An isoleucine in a surface loop sat at the center of the binding site on the target, a cytochrome c6-like protein from Cyanobacteriota. Another isoleucine preceded it and two arginines followed, placing a nonpolar patch beside positive charge. Mutants of an 88-residue minibinder were compared at this site, each against the working design, meaning the best design up to that point. All structures and effects described here were computed by modelling the interface, and none was measured.

Target sequence: MQKFLKLVLVTFLFLISTLTPPANAENTINGEQIFSVHCAGCHINGSNIIRRGKNLQKKTLKKYGMDSLEAIEAIVTNGKNNMSAYKDRLSEQEIQDVAAYVLEQAEKGWR

Starting binder sequence: PPFTEEELLEKLLTLHRNGKLTSEIFKEILEEFYERNAGKNEKKREKLRPLIDVYIEFFRKAPNLPPFEEFIKAAVQRLFEELEEADQ

In the starting model, Tyr55 and Phe58 of binder helix 3 lay against the target's Gly41, Ile49 and Ile50, and the loop that followed reached target His38 and Ile44. Binder helix 4 ran across target Cys42 and Ile50 and made polar contacts with Arg51, Asn82, Ser84 and Arg89.

## Mutant 1: R78H

Binder Arg78, in helix 4, rested against target Ile50 and Arg51, bringing like charges close together. With histidine there, the mutant ranked lower and was dropped. Its placement on the target was uncertain, but the long arginine side chain may have contributed more in contact than it cost in repulsion.

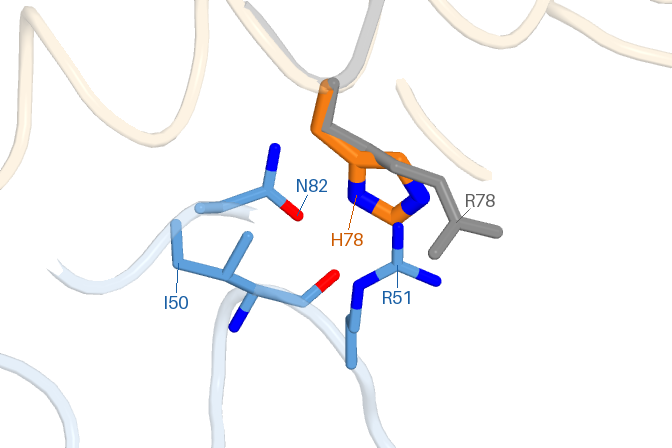
The R78H swap, overlaid on the earlier design's pose, with the old side chain in gray, the new one in orange and target Ile50, Arg51 and Asn82 in blue. The close-ups each come from a single predicted structure, whose polar contacts are dashed; a bond that most other predictions lack is treated as absent in the text.

## Mutant 2: F71Y

This swap added a hydroxyl to binder Phe71, a helix 4 residue touching target Cys42 and Ile50. It was predicted to impair binding, so phenylalanine stayed. No reliable pose emerged, although a polar group would plausibly be costly to bury in these nonpolar surroundings.

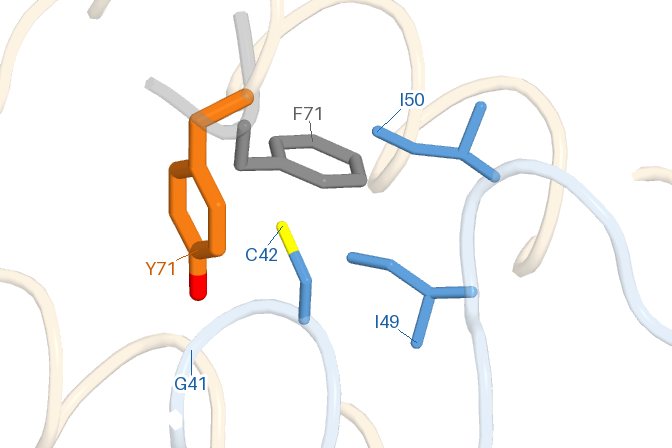
The F71Y swap beside target Gly41, Cys42, Ile49 and Ile50.

## Mutant 3: F58H

Histidine replaced binder Phe58, which lay in helix 3 against target Gly41 and Ile49. The modelled interaction got stronger, and F58H entered the working design. His58 kept the contact with Ile49 and formed a hydrogen bond to the Gly41 backbone. Glycine leaves its backbone accessible, which probably rewarded a ring able both to pack and to hydrogen-bond.

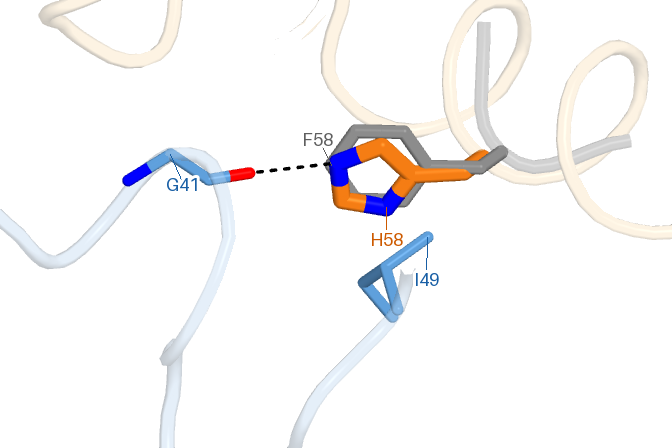
The F58H swap with target Gly41 and Ile49.

## Mutant 4: F71W

Binder Phe71, seated on target Cys42 and Ile50, was changed to tryptophan. A large predicted loss followed, and the swap was discarded. The complex could not be modelled with confidence, so crowding by the larger ring remained only a likely explanation.

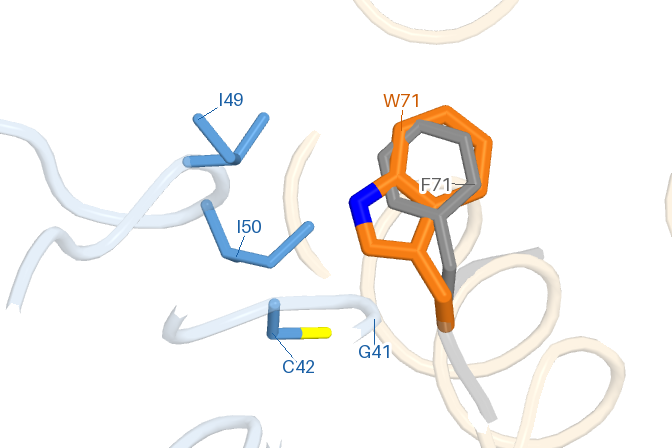
The F71W swap, overlaid on the earlier design's pose, near target Gly41, Cys42, Ile49 and Ile50.

## Mutant 5: E81N

In the working design, Glu81 of helix 4 formed a salt bridge with target Arg51 and a hydrogen bond with target Asn82. Predicted affinity was lower with asparagine, and glutamate was retained. The new contacts were uncertain, but a shorter, neutral side chain cannot form the salt bridge, which may account for the loss.

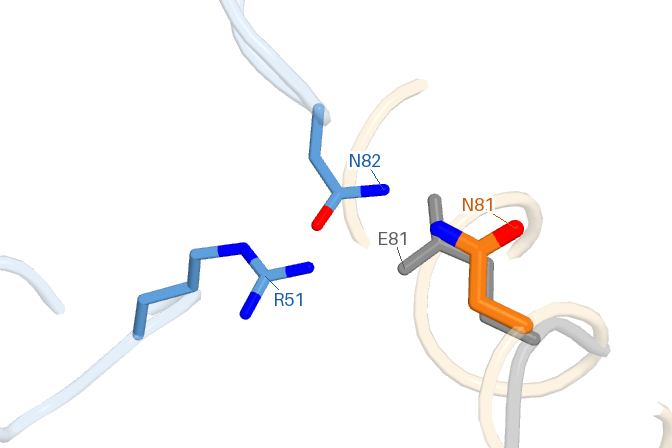
The E81N swap next to target Arg51 and Asn82.

## Mutant 6: V54A

Binder Val54, in helix 3, only grazed target Ile49 and Arg52. The alanine mutant ranked far lower and was not kept. It had no dependable pose, and the marginal contacts of valine did not explain so large an effect.

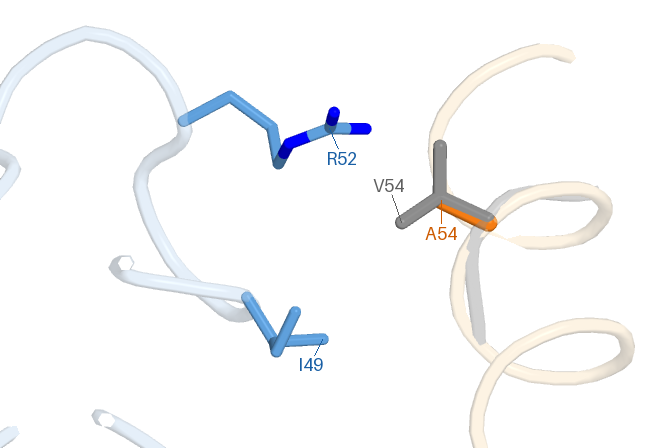
The V54A swap, overlaid on the earlier design's pose, with target Ile49 and Arg52.

## Mutant 7: V54D/P67S

Binder Val54, at the fringe of target Ile49 and Arg52, became aspartate, while binder Pro67, a loop residue against target His38, became serine. The pair was predicted to improve binding, and both swaps joined F58H in the working design.

Asp54 lay against target Ile49 and formed a salt bridge with Arg52. Ser67 still touched target His38, and added a backbone-to-backbone hydrogen bond with Val37 and a hydrogen bond to the Gly41 backbone. Elsewhere, binder Phe71 reached target Ile49, and the hydrogen bond to the target's Ile50 backbone passed from binder Tyr55 to Arg78, which no longer leaned on target Arg51. Charge pairing probably helped, as may the backbone NH and hydroxyl that serine has and proline lacks, but neither swap was tested alone.

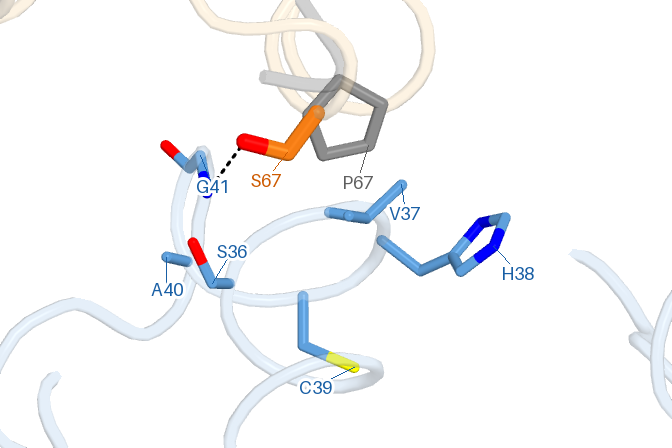
The P67S swap alongside target Ser36 through Gly41.

## Mutant 8: A74I

Binder Ala74, in helix 4, sat against target Ile50 and Asn82. Isoleucine made the modelled interaction much weaker and was rejected. Ile74 touched the same residues, and binder Lys73 was no longer near the like charge of target Arg89. Those contacts did not explain the loss, though a bulky, branched side chain may have hindered the close approach of the helix.

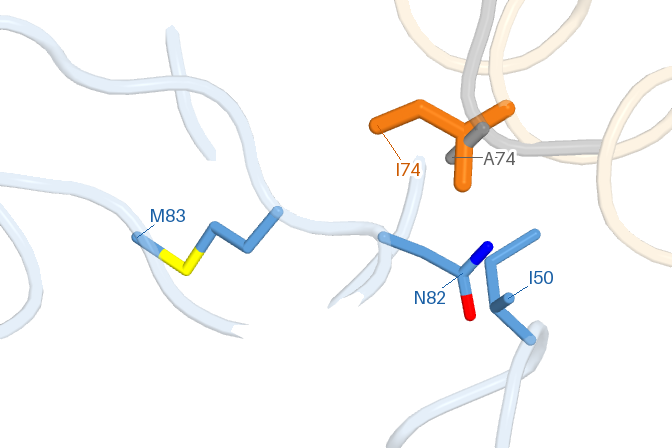
The A74I swap facing target Ile50, Asn82 and Met83.

## Mutant 9: A74L/Q77T

Leucine replaced binder Ala74, next to target Ile50 and Asn82, and threonine replaced binder Gln77, which touched and hydrogen-bonded to Asn82 one helical turn later. Predicted affinity was far lower, and neither swap was carried forward. No trustworthy pose was obtained. Excess bulk at position 74 would agree with A74I, but threonine could also have contributed.

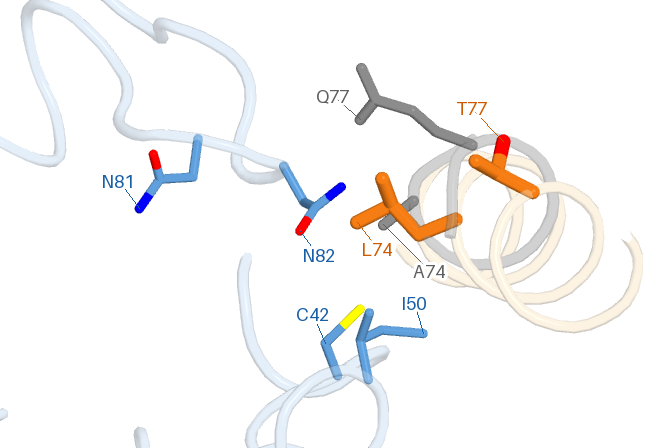
The A74L/Q77T swaps with target Cys42, Ile50, Asn81 and Asn82.

## Mutant 10: S67E/E81R

Binder Ser67, which touched target His38 and bonded to the backbone of Val37 and Gly41, became glutamate. Binder Glu81, the partner of target Arg51 and Asn82, became arginine. The result was a large predicted loss, leaving the working design unchanged.

Glu67 lay against target Val37, His38, Ala40 and Gly41 without the hydrogen bonds of serine. Arg81 lost both the salt bridge and the hydrogen bond, and put a positive charge beside target Arg51. Either change could have been harmful, and their shares could not be separated.

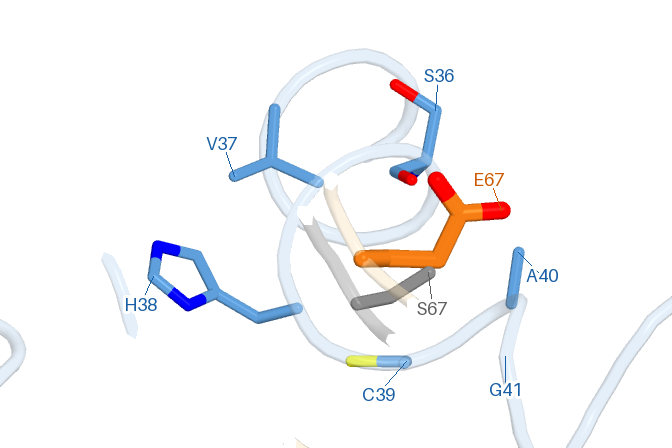
The S67E swap alongside target Ser36 through Gly41.

## Mutant 11: Y55Q

The ring of binder Tyr55, in helix 3, covered target Ile49 and Ile50. The glutamine mutant ranked lower and was set aside. Gln55 made no consistent contact with the target, while binder Arg78 settled back against target Arg51. The isoleucines probably needed a broad nonpolar partner, which a flexible amide could not supply.

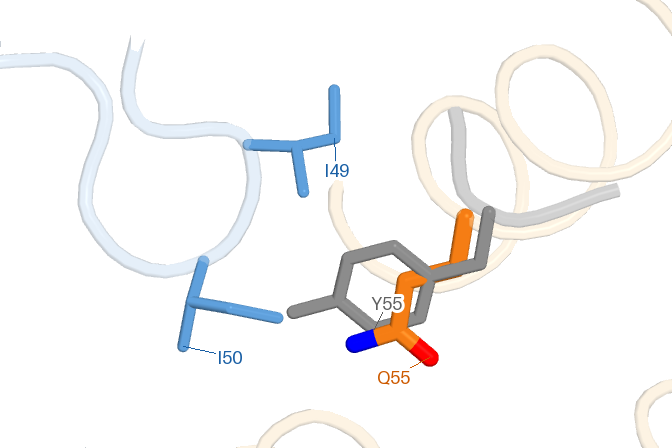
The Y55Q swap beside target Ile49 and Ile50.

## Mutant 12: Q77S

Binder Gln77, which touched and hydrogen-bonded to target Asn82, was shortened to serine. Predicted affinity was higher, and Q77S was added to the working design. Ser77 made the same kinds of contact with Asn82, so the contacts alone did not explain the gain. A short side chain may have formed the bond with less crowding or less loss of freedom.

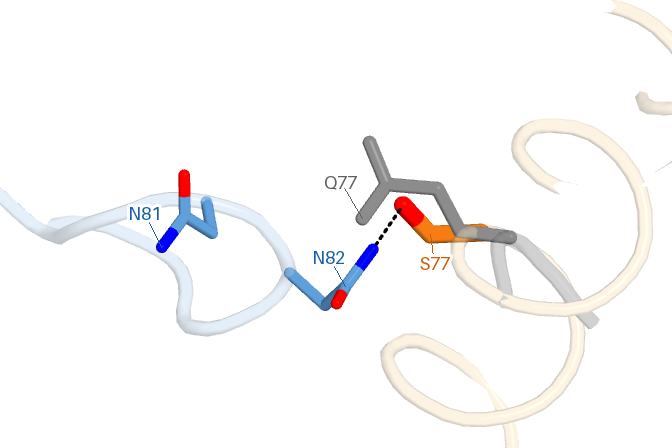
The Q77S swap near target Asn81 and Asn82.

## Mutant 13: F71Y/S77N

Tyrosine replaced binder Phe71, by now nestled among target Gly41, Cys42, Ile49 and Ile50, and asparagine replaced binder Ser77, the partner of target Asn82. The modelled interaction got weaker, and both swaps were dropped. Tyr71 lost touch with Gly41, Asn77 kept the hydrogen bond to Asn82 but not the packing, and binder Arg78 regained contact with target Arg51. The earlier result for F71Y suggested that tyrosine contributed, while the effect of asparagine remained unresolved.

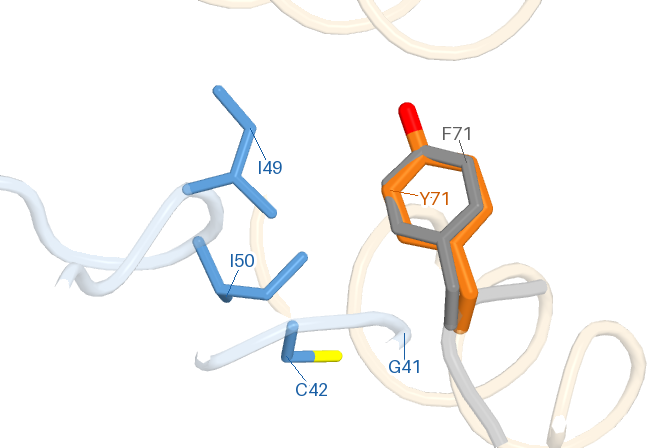
The F71Y swap among target Gly41, Cys42, Ile49 and Ile50.

## Mutant 14: S77H

Binder Ser77, lying against target Asn82 and hydrogen-bonded to it, was changed to histidine. This was predicted to impair binding severely, so serine stayed. His77 still touched Asn82 but made no hydrogen bond. Glutamine, serine and asparagine had all formed that bond, suggesting that the rigid ring could not adopt a suitable geometry.

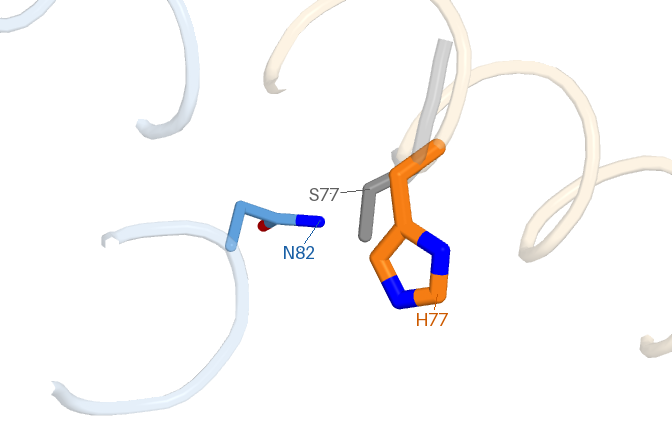
The S77H swap with target Asn82.

## Mutant 15: A62Y

Binder Ala62, in the loop after helix 3, had no persistent contact with the target. Tyrosine there gave a predicted gain and became part of the working design. Tyr62 reached target Ile44, and binder Leu65 came against target Gly41. The large ring probably extended the interface over nonpolar surface that alanine was too short to reach.

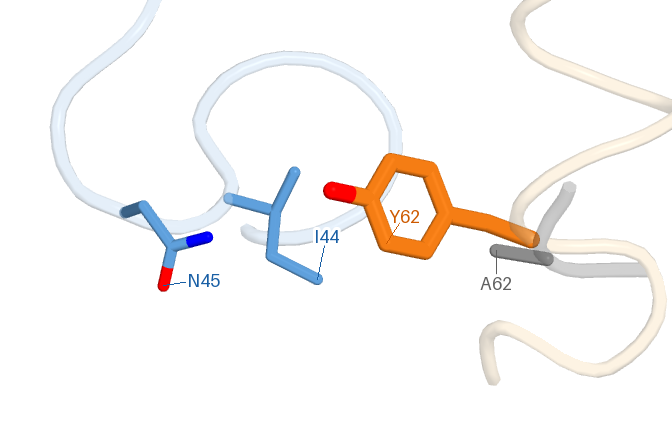
The A62Y swap near target Ile44 and Asn45.

## Mutant 16: R78E

At this stage, binder Arg78 touched target Ile50 and Asn82, hydrogen-bonded to the Ile50 backbone and remained near the positive charge of Arg51. With glutamate, the mutant ranked far lower and was discarded. Glu78 kept only the packing against Ile50 and formed no salt bridge with Arg51. Together with R78H, this suggested that the reach and hydrogen-bond donors of arginine outweighed the nearby repulsion.

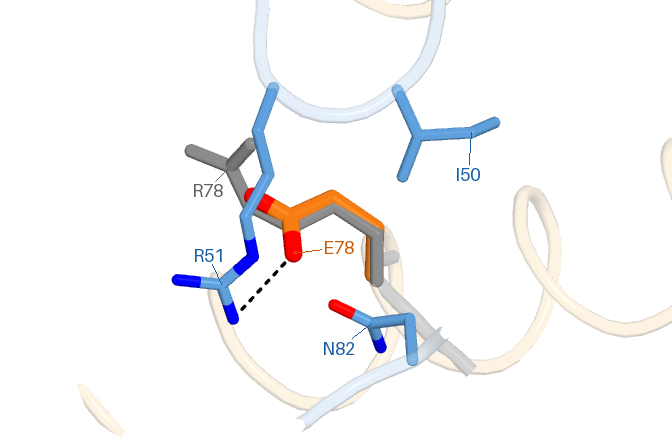
The R78E swap beside target Ile50, Arg51 and Asn82.

## Mutant 17: E70Y

Binder Glu70, in helix 4, made a hydrogen bond with target Ser84 and a salt bridge with target Arg89. Predicted affinity was lower with tyrosine, which was not adopted. Tyr70 rested against target Tyr86 and Arg89 without either polar link. Binder Pro66 gained contact with target Val37, but binder Ser67 lost a hydrogen bond to the target's Ala40 backbone, and binder Phe71 parted from target Gly41. The new packing apparently did not repay these losses.

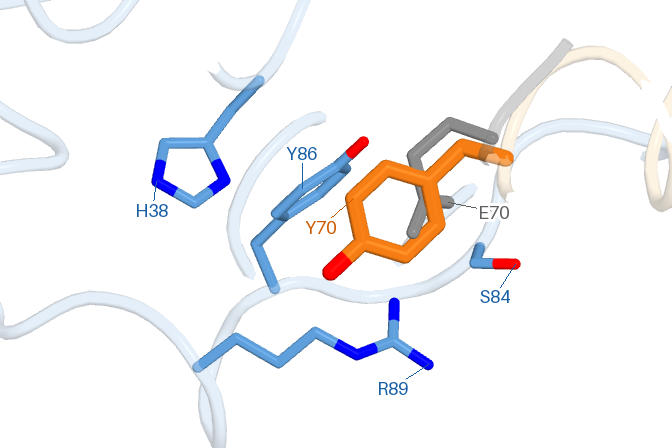
The E70Y swap with target His38, Ser84, Tyr86 and Arg89.

## The final design

The best design overall was mutant 15, which carried V54D/F58H/A62Y/P67S/Q77S. It ranked far higher than the start, and its interface was predicted with confidence.

Final binder sequence: PPFTEEELLEKLLTLHRNGKLTSEIFKEILEEFYERNAGKNEKKREKLRPLIDDYIEHFRKYPNLPSFEEFIKAAVSRLFEELEEADQ

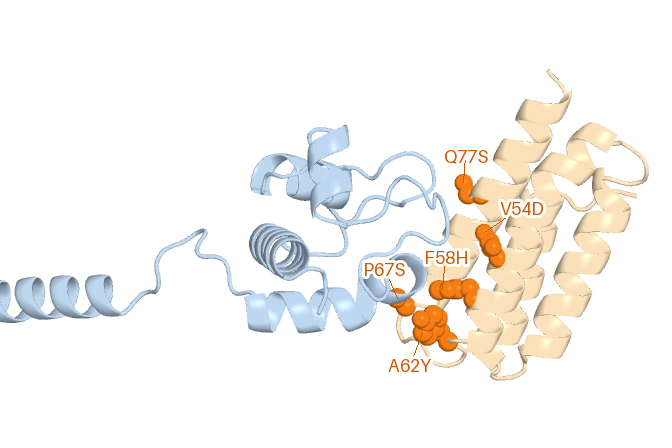
The whole final complex, with the target in pale blue, the binder in pale orange and the side chains that differ from the start as orange spheres.

The predictions favored a nonpolar center, in which binder Tyr55 and Phe71 covered target Ile49 and Ile50 and a small Ala74 sat against Ile50 and Asn82. An aromatic residue at binder position 62 extended this surface to target Ile44. Where the target's backbone was accessible, hydrogen-bonding partners were preferred: binder His58 at Gly41, Arg78 at Ile50, and Ser67 at Ala40 and Gly41. Serine was the preferred partner for target Asn82 at binder position 77. Around the center, the binder's acidic Asp54, Glu70 and Glu81 paired with target Arg52, Arg89 and Arg51, respectively, although Asp54 and Ser67 were introduced only together.

The predictions disfavored a larger or hydroxylated ring at binder position 71, added bulk at 74, histidine at 77, alanine at 54 and glutamine in place of the ring at 55. They also argued against giving up the acids at 70 and 81, and against replacing Arg78 merely because a like charge lay nearby.